Substitutions in a minibinder against an ImmA/IrrE family metallo-endopeptidase

The starting design is a 63-residue minibinder that lays two helices against an ImmA/IrrE family metallo-endopeptidase from a Peptococcaceae bacterium. Every structure and binding outcome here comes from prediction, and none has been measured.

Target: MIQLHWAINRAFEVLEKYDLWDTYVGLRQLRMICDNQDVYYTTFPFRGRIRERYVRTSDDIKVLTVDRRALGDTAMHKHLIAHGLGHHFLHQGNHCHLHTLYLDKQEIEAEQFAAVLLVPPGVLRSEDSWTPKKIALRCRVPTNVAARRFRIMERVGM

Starting design: MKKLMYKLFIKALEEQKKNIKEALKSAKPGKKGKLIKKLKELEEEIKDEIKEAKELVKEEEKQ

Backbone model:
Amino acid sequence: MIQLHWAINRAFEVLEKYDLWDTYVGLRQLRMICDNQDVYYTTFPFRGRIRERYVRTSDDIKVLTVDRRALGDTAMHKHLIAHGLGHHFLHQGNHCHLHTLYLDKQEIEAEQFAAVLLVPPGVLRSEDSWTPKKIALRCRVPTNVAARRFRIMERVGM
Amino acid sequence: MKKLMYKLFIKALEEQKKNIKEALKSAKPGKKGKLIKKLKELEEEIKDEIKEAKELVKEEEKQ
Repeated sequence: MIQLHWAINRAFEVLEKYDLWDTYVGLRQLRMICDNQDVYYTTFPFRGRIRERYVRTSDDIKVLTVDRRALGDTAMHKHLIAHGLGHHFLHQGNHCHLHTLYLDKQEIEAEQFAAVLLVPPGVLRSEDSWTPKKIALRCRVPTNVAARRFRIMERVGM
Repeated sequence: MKKLMYKLFIKALEEQKKNIKEALKSAKPGKKGKLIKKLKELEEEIKDEIKEAKELVKEEEKQ
């Protein structure tokens, strides 16, 4: 409960910081956040199920690496960046994520962060009736991200 | 430009691998077997990524 609320609140804080509360969050906005946060962005031909990896060194080098296979799919590309930024903003205070381990909980938190970052509350407030499909089309996000965002809106009211 | 980014990625991955090995040494038997399994899986994924990234650096050096 507290940690679910925490991930959503952190995404709200990021949207406020970058003045994105009621605007479309596209690749340009996500890359601007990376640049502002000194997160090096690059691509890599990942294999298997891995599509994205965020890594932070003890000397504060931060690298967000996105699967090259996603570059032709804007919704997936945005999702991968936002997920990595979730780890950056939520798990930043633990330089040794590996000592606390990437738990299923931390992945859930990063996914909730990404869903809110990619679908800001002001965009949802602009209309009376939303479905996951409508969210996915309007915000250009994968259907699973849209479904998660829809459930968050129902539970939190924004 | 790409070569520098791959080298930064490799540096970050090498440090993460070291931290995983240290975490595995500190893990007590029977505490959380699921967590230990995930650590070992992550270590193998990182080893593969390091190998692949090093090959990409070599490809960039040939150009």

The binder's first helix sets Met5, Leu8, Phe9 and Ala12 on the target's strands. Its second helix covers the target's Phe44 and Leu101 and pairs charges with Arg47, Arg53 and Asp104. Each round makes its substitutions in the running best, initially this design, and is compared with it.

1. What does F9S/L39S do? The binder's Phe9 rests among the target's Phe44, Phe46, Val63 and Thr65, while its Leu39 meets target Leu101. The variant is a poorer predicted binder and is set aside. It cannot be placed reliably on the target. Small, polar serines probably leave these hydrophobic surfaces uncovered, though either substitution could be responsible.

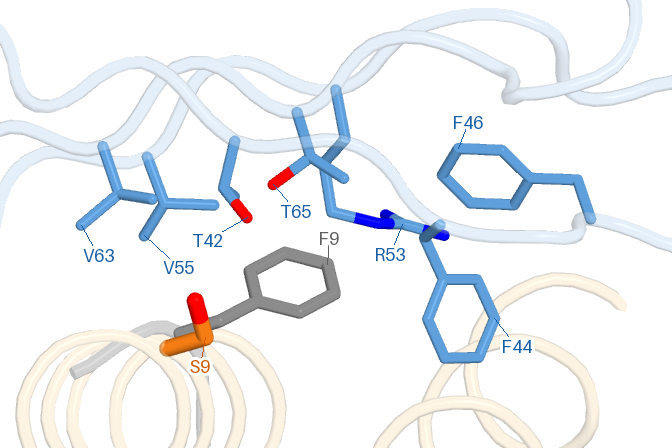
F9S near the target's Phe44, Phe46, Val63 and Thr65, with the old side chain gray, the new one orange and target residues blue. In every panel, a dashed line is a polar contact in that particular model; the text goes by what most predictions agree on, which may be fewer bonds.

2. How does E22N/E49R fare? The binder's Glu22 has no lasting partner, whereas its Glu49 lies against the target's Phe44 and Phe46 and forms a salt bridge with Arg53. The pair is predicted to be deleterious and is dropped. Its placement is uncertain, but putting a positive charge beside the target's Arg53 is a plausible cause.

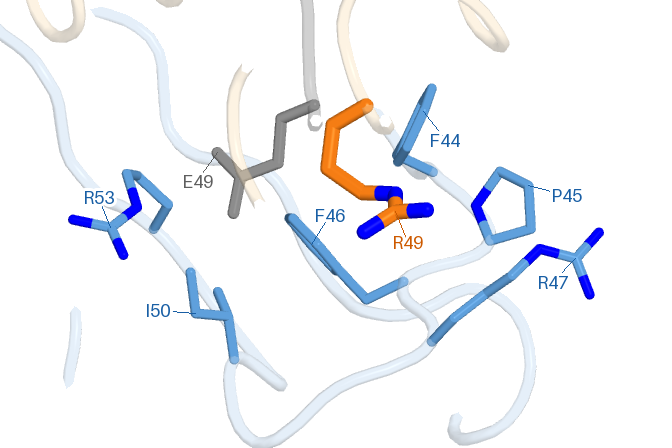
E49R beside the target's Phe44, Phe46, Arg47 and Arg53.

3. What comes of Q16L/N19A? In the first helix, Gln16 touches the target's Val55 and Asn19 its Leu98. The change is predicted to be neutral, so the starting design stays. No dependable binding position emerges, leaving only the tentative inference that neither amide is essential at this stage.

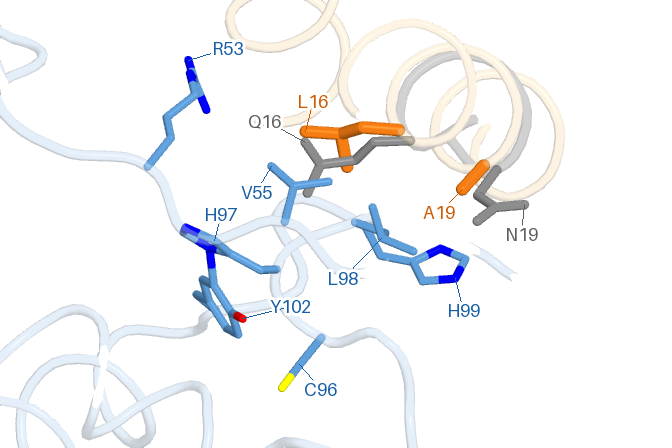
Q16L/N19A with the target's Arg53, Val55, Cys96 and Leu98.

4. What is the effect of A23T/K38H? The binder's Ala23 grazes target His99, and its Lys38 forms a salt bridge with target Asp104. The variant is about level by the score and is not kept. Thr23 only brushes the target's Leu98, and His38 finds no regular partner. The lost salt bridge may be worth little here, as is common for solvent-exposed charge pairs.

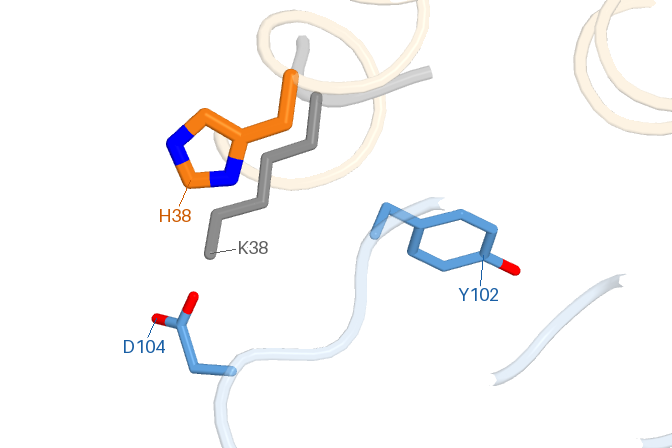
K38H near the target's Tyr102 and Asp104.

5. What happens with L35G/E49Y? The binder's Leu35 leans on target Leu101, and its Glu49 contacts the target's Phe44, Phe46 and Arg53. Predicted binding is essentially unchanged, as is the running best. The modelled arrangement is too uncertain to explain this. Still, losing Glu49 is not always costly, which hints that any harm at this position in round 2 comes from reversing the charge.

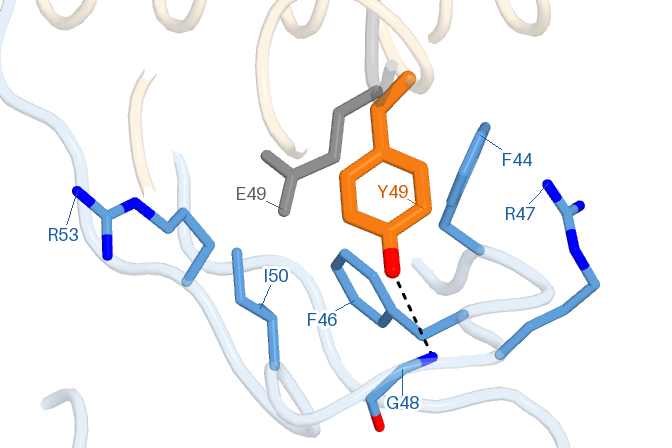
E49Y beside the target's Phe44, Phe46 and Arg53.

6. Where does M5L/I46M lead? The binder's Met5 sits on the target's Tyr40 and Thr42, and its Ile46 just reaches Arg53. The result is predicted to be neutral, and neither substitution is retained. Leu5 keeps the same partners, while Met46 lies more fully against the target's Arg53. Both exchange one hydrophobic side chain for another of similar size, which may be why so little changes.

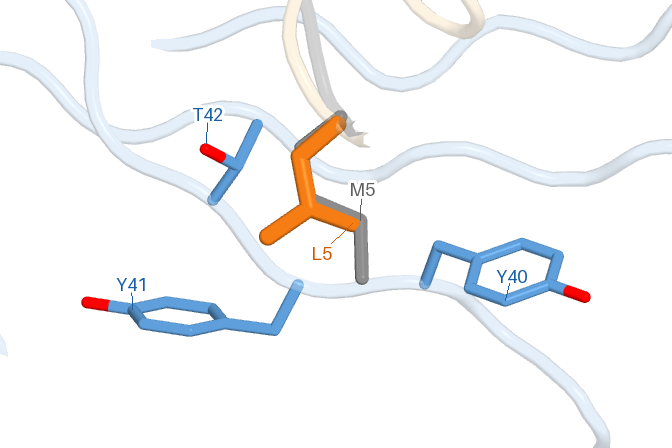
M5L against the target's Tyr40, Tyr41 and Thr42.

7. How does K11N/A12Y compare? The binder's Lys11 pairs with target Asp59 and touches Ile61, and its Ala12 sits against target Val55. This variant is inferior by the score and is discarded. Its position on the target is unresolved. Asparagine cannot preserve the salt bridge, and tyrosine may be too large for the space alanine occupies.

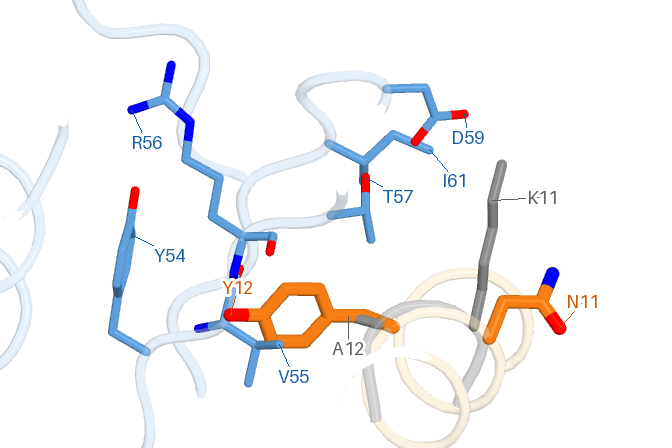
K11N/A12Y laid onto the earlier design's pose, near the target's Val55, Thr57, Asp59 and Ile61.

8. What follows from M5V/N19K? The binder's Met5 contacts the target's Tyr40 and Thr42, and its Asn19 contacts Leu98. The variant is a far better predicted binder and becomes the running best. Val5 keeps Thr42, and Lys19 only skims the target's Arg56. Meanwhile, binder Phe9 loses target Phe46 and binder Gln16 leaves target Val55. These contacts do not explain the gain. A shorter side chain at position 5 might let the helix settle differently, but neither substitution is tested alone.

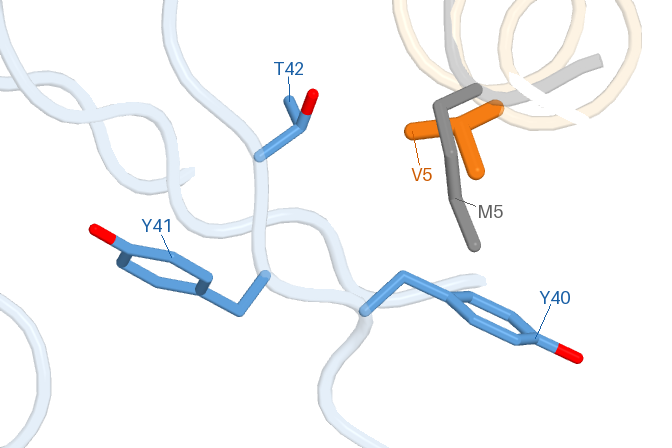
M5V against the target's Tyr40, Tyr41 and Thr42.

9. What does E15S/E45V bring? The binder's Glu15 lies on target Thr57 and hydrogen-bonds to Ser58, including its backbone, despite the like charge of nearby Asp59. Binder Glu45 now pairs with target Arg49 and touches Ile50. The change is predicted to be strongly deleterious and is rejected. No trustworthy complex is obtained. Serine is probably too short to keep those hydrogen bonds, and valine cannot make a salt bridge.

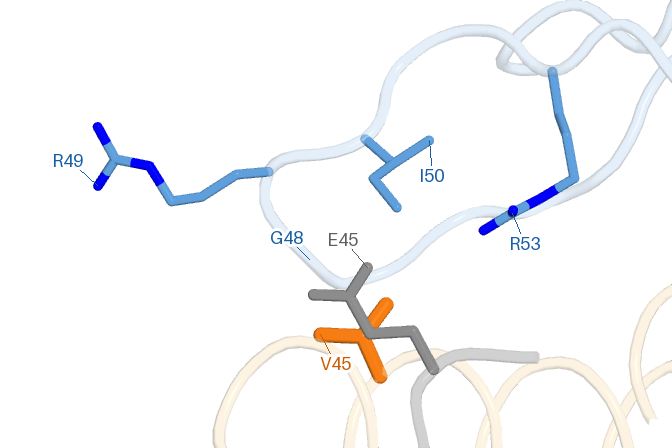
E45V near the target's Arg49, Ile50 and Arg53.

10. How does E45W/L56Y turn out? Both sites are in the second helix, with Glu45 at the target's Arg49 and Ile50 and Leu56 on its Phe44 and Pro45. The variant is far inferior by the score, so the running best stands. Its docking is uncertain. The rings may crowd the target, and the loss of Glu45, shared with round 9, suggests that this arginine-rich loop favors an acidic partner.

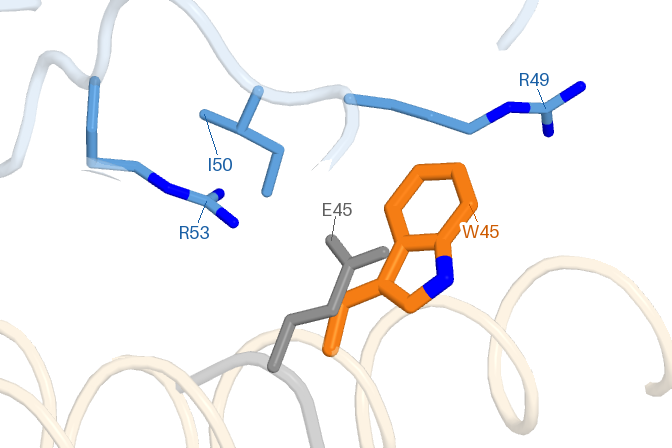
E45W near the target's Arg49, Ile50 and Arg53.

11. What results from F9L/I46E? The binder's Phe9 now spans the target's Phe44, Val55, Val63 and Thr65, while its Ile46 makes only glancing contact with Arg53. This is a poorer predicted binder and goes no further. Leu9 keeps those partners except Val55, and Glu46 stays at the fringe of Arg53 without forming a salt bridge. Leucine may underfill the patch, consistent with round 1, although the new glutamate could also be at fault.

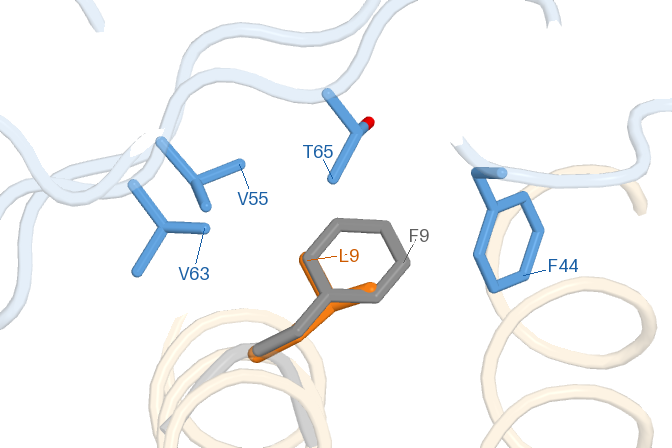
F9L among the target's Phe44, Val55, Val63 and Thr65.

12. What about Q16F/I46E? In the running best, Gln16 hydrogen-bonds to the target's Arg53, which Ile46 scarcely reaches. The pair is predicted to be highly deleterious and is abandoned. There is no reliable structure to inspect. Phenylalanine cannot keep the hydrogen bond and may be too bulky, given that leucine is tolerated in the earlier design of round 3. I46E also appears in round 11 and may share the blame.

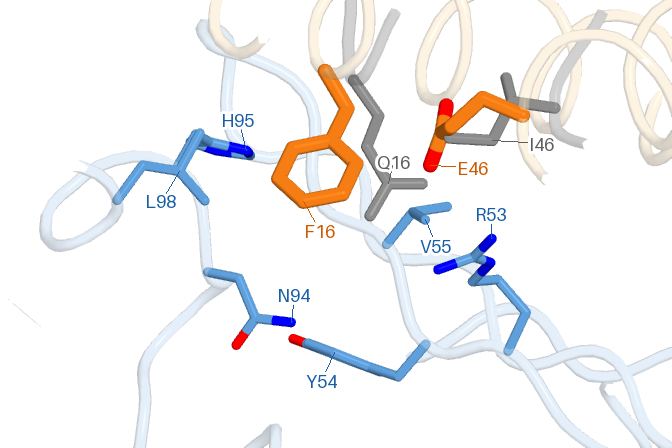
Q16F/I46E with the target's Arg53, Val55, Asn94 and Leu98.

13. How does Y6H/K38I perform? The binder's Tyr6 hydrogen-bonds to target Arg68, and its Lys38 pairs with target Asp104. The variant is a much poorer predicted binder and is not carried forward. Its binding position is unclear. Since round 4 loses the same salt bridge at no evident cost, suspicion falls on the shorter reach of His6, though isoleucine at 38 is not cleared.

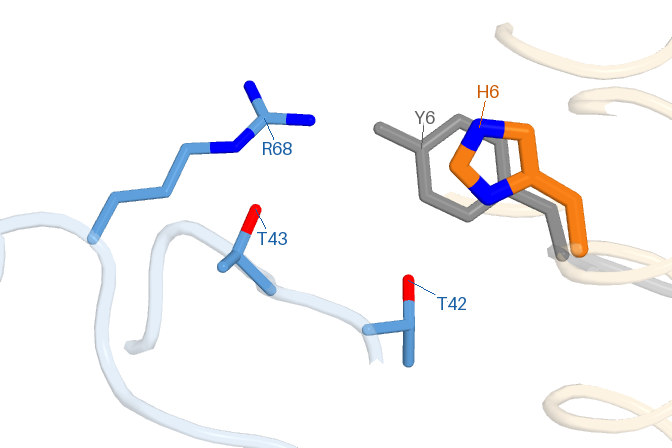
Y6H near the target's Thr42, Thr43 and Arg68.

14. What is the outcome of L35F/D48E? The binder's Leu35 now only grazes target Thr100, and its Asp48 has no consistent contact. The variant is far superior by the score and takes over as the running best. Phe35 spreads across the target's Leu98, His99 and Thr100, while Glu48 remains unpartnered. Elsewhere, binder Tyr6 gains target Phe44, binder Leu13 gains Arg53, and binder Glu45 trades Ile50 for Arg51. Binder Glu15 also moves away from target Asp59. The ring plausibly fills space that leucine leaves open, but its contribution is not isolated.

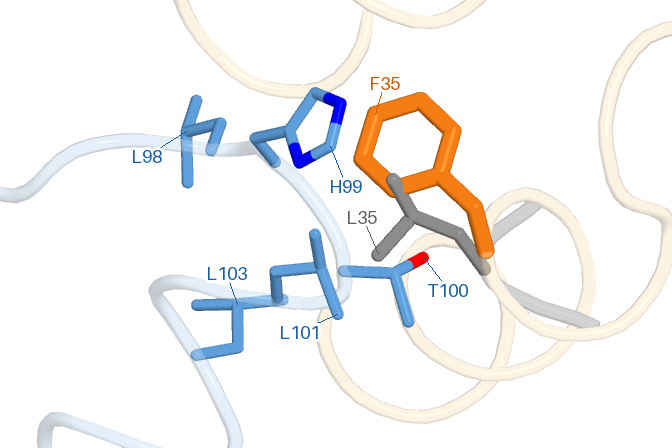
L35F beside the target's Leu98, His99, Thr100 and Leu101.

15. What does A12N/E15M change? The binder's Ala12 faces target Val55, and its Glu15 touches the target's Thr57 and hydrogen-bonds to Ser58. The substitutions are predicted to be severely deleterious, and both are dropped. The model cannot seat the variant with any certainty. As in rounds 7 and 9, the likely problems are a larger side chain against Val55 and lost hydrogen bonds to Ser58, in unknown proportion.

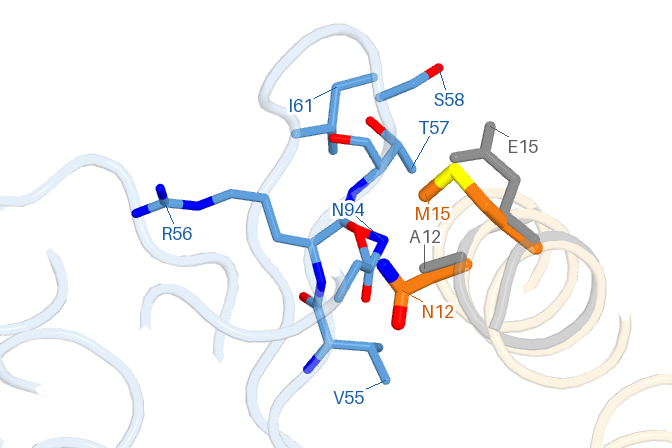
A12N/E15M laid onto the earlier design's pose, near the target's Val55, Thr57 and Ser58.

16. What happens with F35Y/E52I? The binder's Phe35 covers the target's Leu98, His99 and Thr100, and its Glu52 lies on Phe44 and Pro45. The pair is predicted to be beneficial and becomes the running best. Tyr35 rests on the target's Thr100 and Leu101, while Ile52 keeps Phe44 and Pro45 and adds Arg47. Binder Glu48 now touches target Arg47 and forms a salt bridge with Arg51, although binder Glu15 is again near Asp59. Isoleucine probably suits the nonpolar surface better than glutamate does, but the credit cannot be divided.

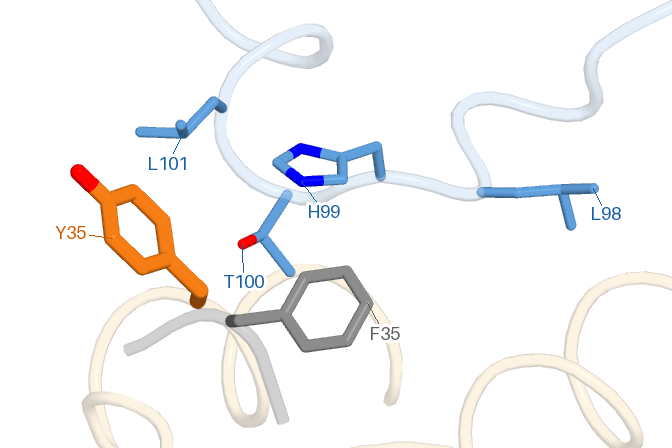
F35Y beside the target's Leu98, His99, Thr100 and Leu101.

The overall best is the design from round 16, which differs from the start by M5V/N19K/L35Y/D48E/E52I. It is a far better predicted binder than the starting design, and its interface is modelled with confidence.

Final design: MKKLVYKLFIKALEEQKKKIKEALKSAKPGKKGKYIKKLKELEEEIKEEIKIAKELVKEEEKQ

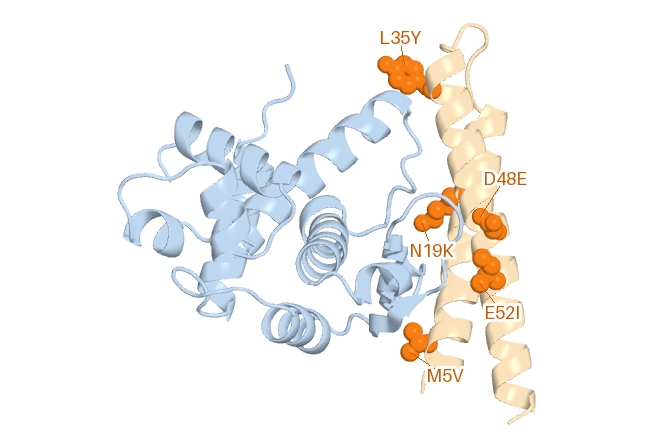
The whole final complex, with the target pale blue, the binder pale orange and side chains that differ from the start as orange spheres.

What does this target want from a binder? Because substitutions come in pairs, each preference is an inference. On the first helix, the predictions favor a compact hydrophobic residue at 5 against the target's Tyr40 and Thr42, phenylalanine at 9 over its Phe44, Val55, Val63 and Thr65, and a small residue at 12 against Val55. Around these, they favor keeping the binder's Tyr6, Lys11 and Glu15 for polar contacts with the target's Arg68, Asp59 and Ser58, respectively.

On the second helix, they favor an aromatic ring at 35 near the target's Thr100 and Leu101, aliphatic side chains at 52 and 56 over its Phe44 and Pro45, and glutamates at 45, 48 and 49 facing its Arg49, Arg51 and Arg53. They weigh against shrinking the binder's Phe9, enlarging Ala12, replacing Glu15 or Glu45, and introducing a ring at 16, an acid at 46 or a positive charge at 49.